Q: The target is a thioredoxin-dependent peroxiredoxin, possibly just one domain of it, and my starting design is a 73-residue minibinder.

Target: MPQLSVGDDAPSIVLPAVDGTDFDLSTFKGKRVILTFFRFDSCPFCNLRVHRLVKRWGEFPEDTVMVGIFDAKLSALKKRMKKHKVPFTLVADETYEHFLNNGVKKSFFRVMLAPLRAPLTFLETVVRGYIPLTLSIPKLSTLPVDILIDENGKIAEAHYCRDTVDHLPIERMVDFAKGN

Starting design: SELLRRYERLYREFMRYKRRGDAEGQRRIIRAAFAKINPSMAEIVLENMSEEFAFAYIEIFLRNLVRALRRLN

The predicted pose of the binder on its target:
């Protein structure tokens, strides 16, 4: 499936959210949206990214719309993410349909590059107790994606990560949320 | 630091086993390197990589980790 490009229409996404609501991306036209395709719910680097976003949430405008999509059952995602007290929307794509439809790639070897490139970041996941609870190679192989969607529902940036730590800098997400 | 000394020792021991051609010793170091970090990582490396790639992977991991820990001091 094709990857998103700048100027494309935002994808159609309707998924159950951890807060018990049904999330529909189309209802956010008129607002800037930060959308991340994460990986499986117990992914150590994903949990570290969520932790860092929560820690720095005060830097974002109060009306920021941020959505994290996980390859997980809703109940598992809710359980896994409870400790973070996430102030933004988390949704579960149990069937992996939205990952496939939006060109999210899998690469076991590229995923394994992160501990080599960022060994201290890898150790931080251990110190924080973020332990993968699956040995499924297909689940372990998903590469994350950060998508910035403007007020007109158009893609402003589509960042397909090269490895599991290659997210957009949080500073860029903050700047985007502020209108820059 | 105690963490740096641990991983320096593991790296030296791994390189010793490598020089001897001791594959079992190298596998033991892979397990030791991840035992208190992420035990699933040892299994992923040993069960899902070729032996040659697994040994190269751990050598690079230990070297990069030791270098990074030295910079903290």

What is the site like?

A: It is hydrophobic and mostly helical, including the target's Phe108, Met112, Leu116, Leu120 and Phe122, with Pro132 and Leu135 in a loop. The binder covers it mainly with helices 3 and 4. All structures and binding effects here come from computation rather than measurement.

Q: Does Ile60Ala make the binder–target association less stable?

A: No, predicted stability is about the same. Ile60, in helix 4, rests against the target's Leu116, which alanine only grazes, so that contact seems to contribute little. The starting design remains the incumbent.

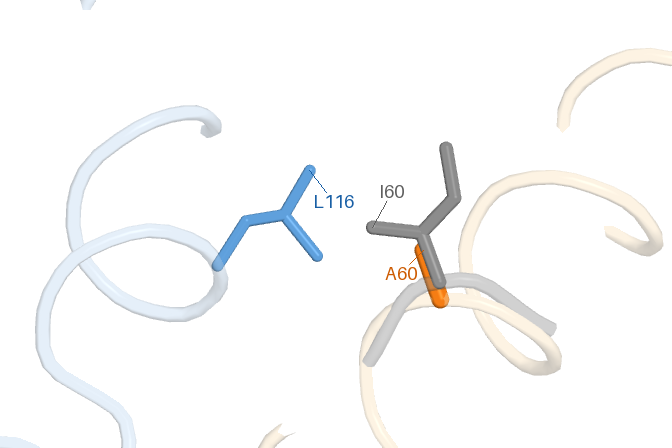
Ile60Ala beside the target's Leu116, with the old side chain gray, the new one orange and target residues blue. In every panel, a dashed line is a polar contact in that particular model; a bond that most other predictions lack is treated as absent in the text.

Q: Can you tell me whether Ala68Met damages the interface?

A: Yes, binding is predicted to suffer. Ala68, in helix 4, sits against the target's Leu120. With methionine, the binder cannot be placed reliably, perhaps because the longer side chain lacks room. Alanine stays.

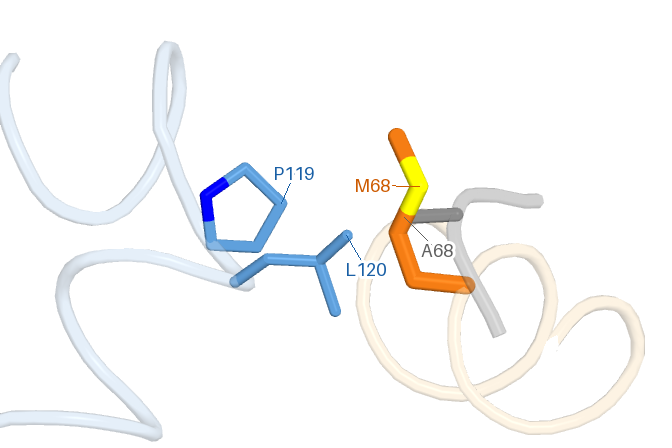
Ala68Met with the target's Pro119 and Leu120.

Q: Would I regret ordering Phe34Leu with Leu69Ile?

A: Not really; predicted binding is essentially unchanged. In helix 2, position 34 loses the target's Phe122, while in helix 4, Ile69 only brushes the target's Leu120. Elsewhere the binder's Met41 loses contacts, Ile37 switches partners and Tyr7 reaches the target's Leu123, so gains may offset losses. Neither change is kept.

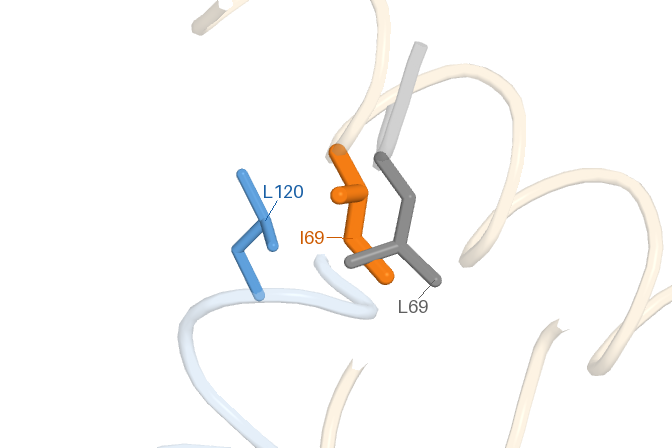
Leu69Ile beside the target's Leu120.

Q: Does Glu43Arg impair binding?

A: No, it improves predicted binding. Glu43, in helix 3, has no consistent partner on the target, whereas arginine lies against the target's Leu135. The hydrocarbon stretch of its long side chain plausibly covers the leucine while the charged tip stays in water. This candidate becomes the incumbent.

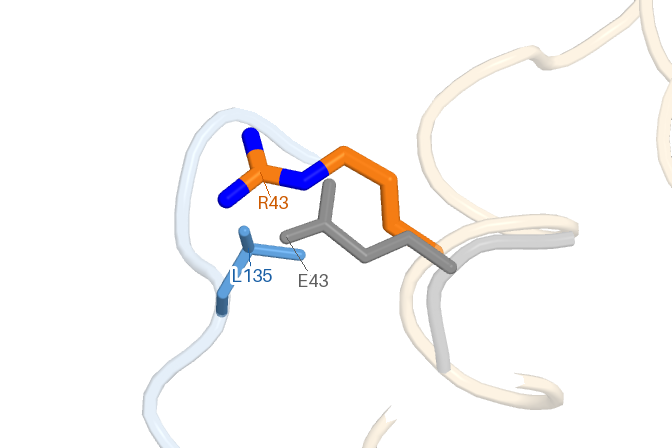
Glu43Arg beside the target's Leu135.

Q: Is Ser40Trp with Phe53Glu worth synthesizing for tighter binding?

A: Likely so; computed binding improves. Ser40, in helix 3, only skims the target's Pro132 and Leu135, while tryptophan spreads across that loop from Pro132 through Leu135. Position 53, in helix 4, has no steady contact in either the incumbent or this candidate. The broad ring is a plausible explanation, but the pair doesn't separate the two effects. Both changes carry forward.

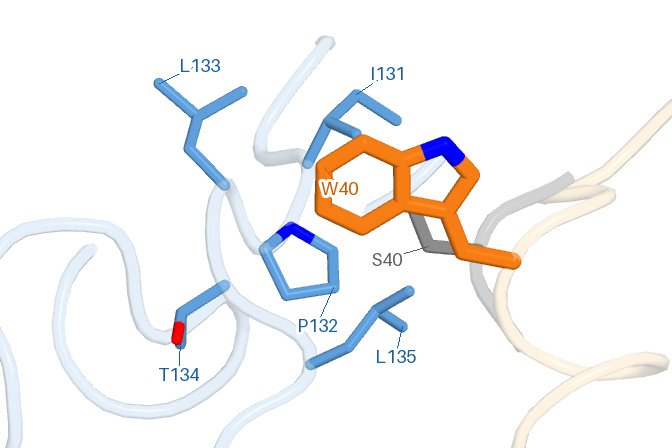
Ser40Trp with the target's Ile131 through Leu135.

Q: Does Asn38Ala make the association less stable?

A: No, the modelled association becomes far more stable. Asn38, in a binder loop, touches the target's Pro132; alanine just grazes the target's Phe122. The binder's Trp40 now gains the target's Pro44 and Phe122 and leaves Thr134, while the binder's Ile37 gives up the target's Phe122 and Leu123. Removing a polar side chain may let the tryptophan settle into a better hydrophobic niche. This is the new incumbent.

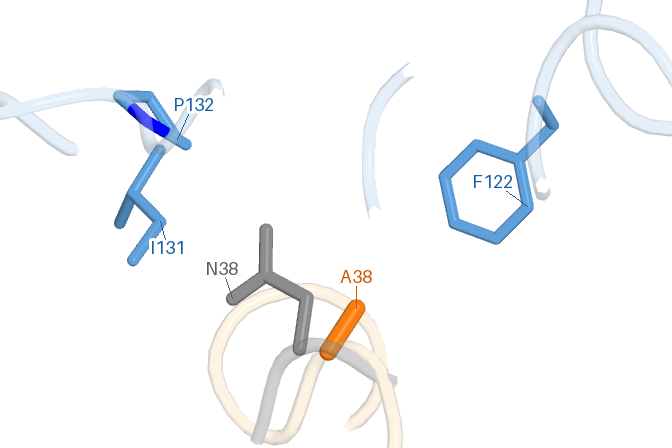
Asn38Ala with the target's Phe122, Ile131 and Pro132.

Q: Would Ile60Lys damage the interface?

A: No, binding is expected to hold. Lysine meets the target's Leu116 as isoleucine does, presumably through its carbon chain, with the charge exposed to solvent. The incumbent keeps Ile60.

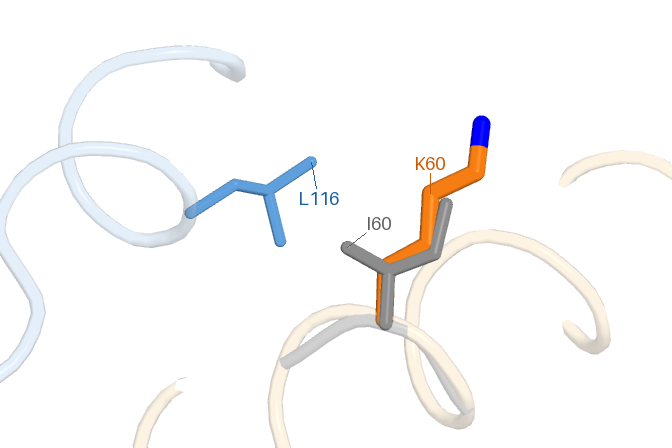
Ile60Lys beside the target's Leu116.

Q: Is Trp40Phe something I'd regret ordering?

A: Probably; predicted binding gets much worse. Trp40 bridges the target's Pro44, Phe122 and Pro132, and the phenylalanine candidate has no dependable bound arrangement. A single ring may be too small to span that patch, despite being aromatic. Tryptophan stays.

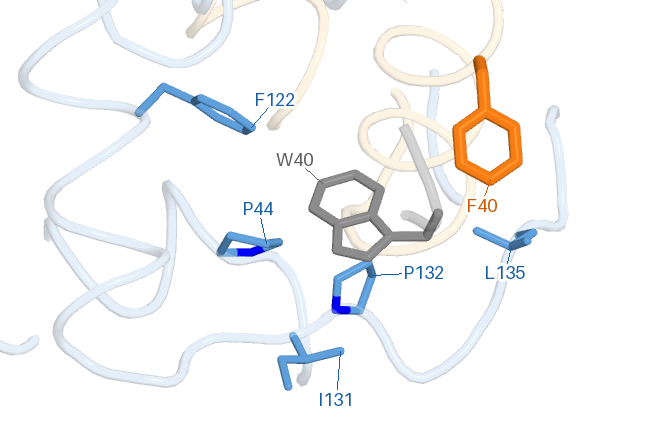
Trp40Phe, laid onto the earlier design's pose, with the target's Pro44, Phe122 and Pro132.

Q: Does Ile60Tyr impair binding?

A: No, modelled binding is left intact. Tyrosine keeps the contact with the target's Leu116, although the binder's Glu53 loses one with the target's Phe109, acquired alongside Asn38Ala. Small, charged and aromatic residues all fare alike at position 60, suggesting a tolerant edge of the interface. The incumbent stands.

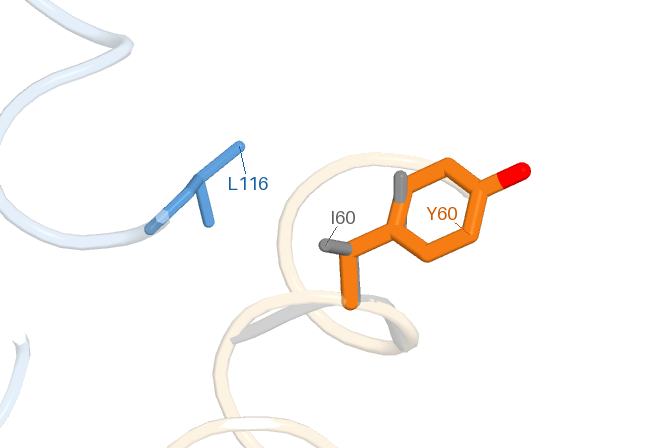
Ile60Tyr beside the target's Leu116.

Q: Is Leu65Arg worth making if I want tighter binding?

A: No, it is predicted to bind far worse. Leu65, in helix 4, nestles against the target's Pro119 and Leu123. Arginine yields no trustworthy placement, so its contacts are unknown, but burying a large charged group between those nonpolar residues would probably be costly. Leucine is retained.

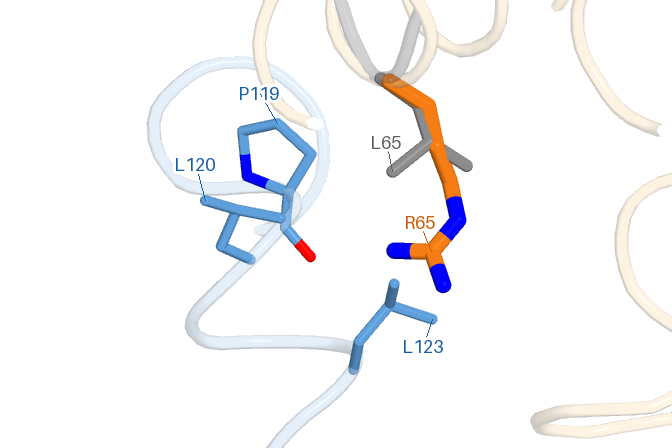
Leu65Arg, laid onto the earlier design's pose, with the target's Pro119, Leu120 and Leu123.

Q: Do Glu53Phe and Leu72Arg together destabilize the association?

A: No, computed stability is about the same. Position 53 loses the target's Phe109. Arg72 preserves leucine's contact with the target's Leu120, which the binder's Leu69 now also reaches. Near the end of helix 4, arginine may keep its charge in water more easily than at position 65. Neither change is adopted.

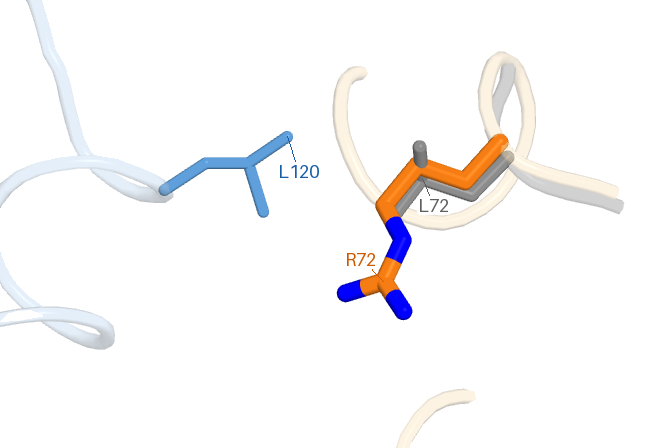
Leu72Arg beside the target's Leu120.

Q: Can you tell whether Ile37Pro with Glu53Leu damages the interface?

A: Yes, predicted binding suffers. In its loop, Pro37 still touches the target's Val126, but Leu53 loses the target's Phe109. The binder's Met49 also leaves the target's Phe108, though helix 4 gains contacts with the target's Pro119 and Leu120. Proline might constrain the loop unfavorably, but neither change can be blamed alone. Both are dropped.

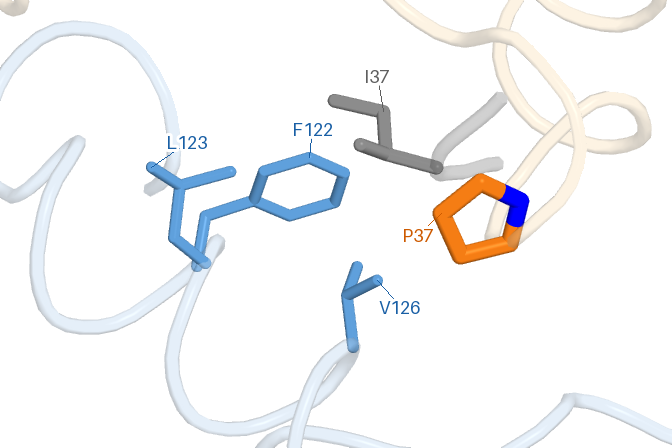
Ile37Pro with the target's Phe122, Leu123 and Val126.

Q: Would I regret ordering Met49Phe, binding-wise?

A: Not really; expected binding is about the same. Met49, in the loop between helices 3 and 4, lies against the target's Phe108 and Met112. Phenylalanine keeps both and adds the target's Phe109. Either hydrophobic residue seems to fit, and the contacts don't explain why the addition brings no gain. Met49 stays.

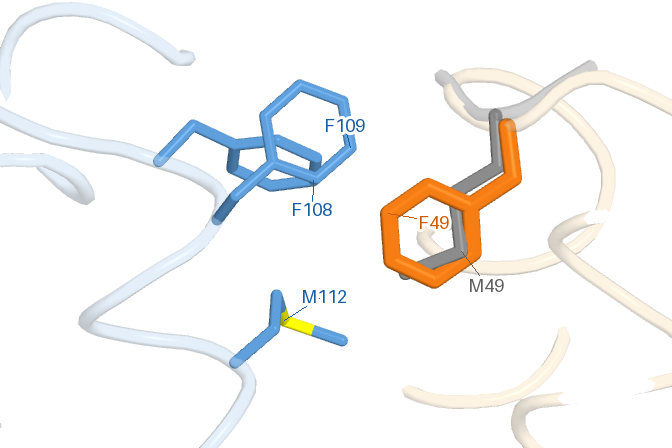
Met49Phe with the target's Phe108, Phe109 and Met112.

Q: Does Glu53Ala impair binding?

A: No, predicted binding remains intact. Alanine gives up glutamate's contact with the target's Phe109, which suggests that neither this contact nor the negative charge matters much. The incumbent is unchanged.

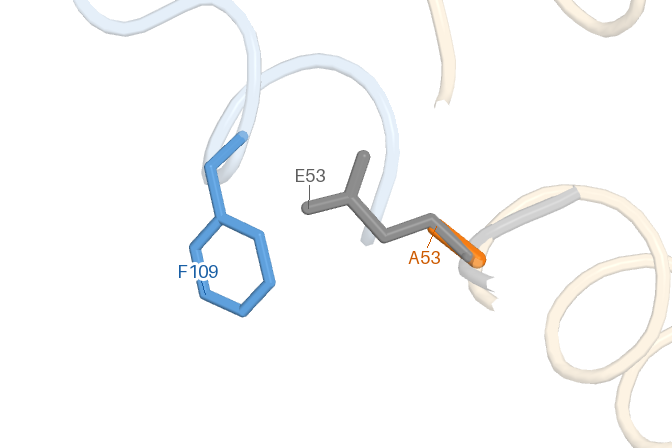
Glu53Ala beside the target's Phe109.

Q: Is Phe61Thr worth synthesizing for tighter binding?

A: No, computed binding is far worse. From helix 4, Phe61 covers the target's Pro115, Leu116 and Phe122; threonine reaches only Leu116. The small polar residue probably leaves a gap in the hydrophobic center, which new contacts from the binder's Ala38, Asn64 and Leu69 don't make up for. Phenylalanine stays.

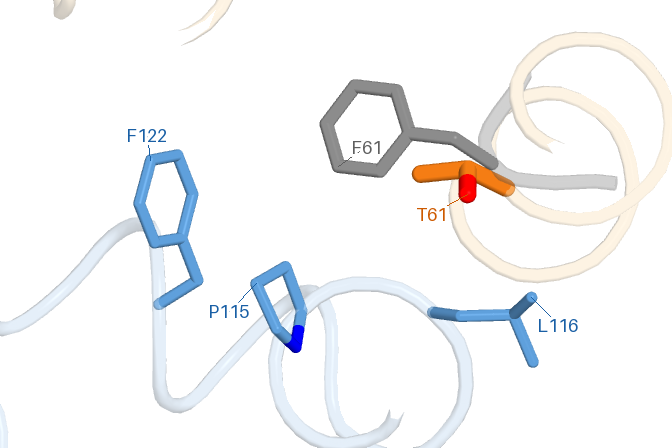
Phe61Thr with the target's Pro115, Leu116 and Phe122.

Q: Which design comes out best overall?

A: The incumbent carrying Asn38Ala, Ser40Trp, Glu43Arg and Phe53Glu, which is predicted to bind far better than the start.

Final design: SELLRRYERLYREFMRYKRRGDAEGQRRIIRAAFAKIAPWMARIVLENMSEEEAFAYIEIFLRNLVRALRRLN

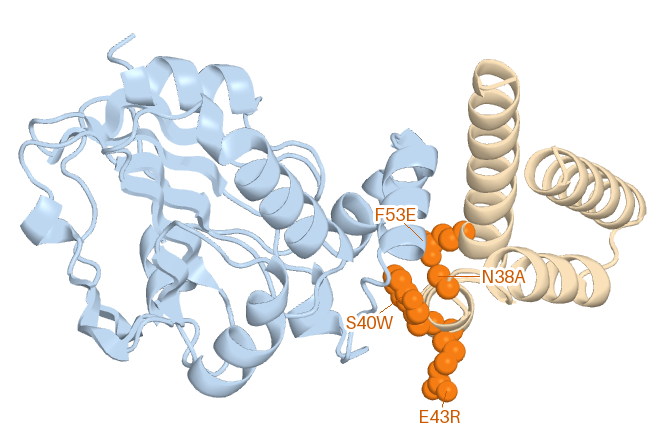
The final complex, with the target pale blue, the binder pale orange and side chains that differ from the start as orange spheres.

Q: So what does this target want from a binder?

A: The predictions favor well-fitted hydrophobic coverage. On the binder, that means tryptophan at 40 with a small alanine nearby at 38, phenylalanine at 61, leucine at 65, and arginine at 43 to reach the target's Leu135. The binder's Met41 and Ile44 add nonpolar packing, and Tyr57 and Asn64 hydrogen-bond to the target's backbone at Met112 and Leu116 respectively, though no candidate changes them.

Binder positions 49, 53 and 60 accept some variety without predicted gain. The predictions argue against shrinking the aromatics at 40 or 61, placing a charge at 65, enlarging Ala68, or combining Pro37 with Leu53.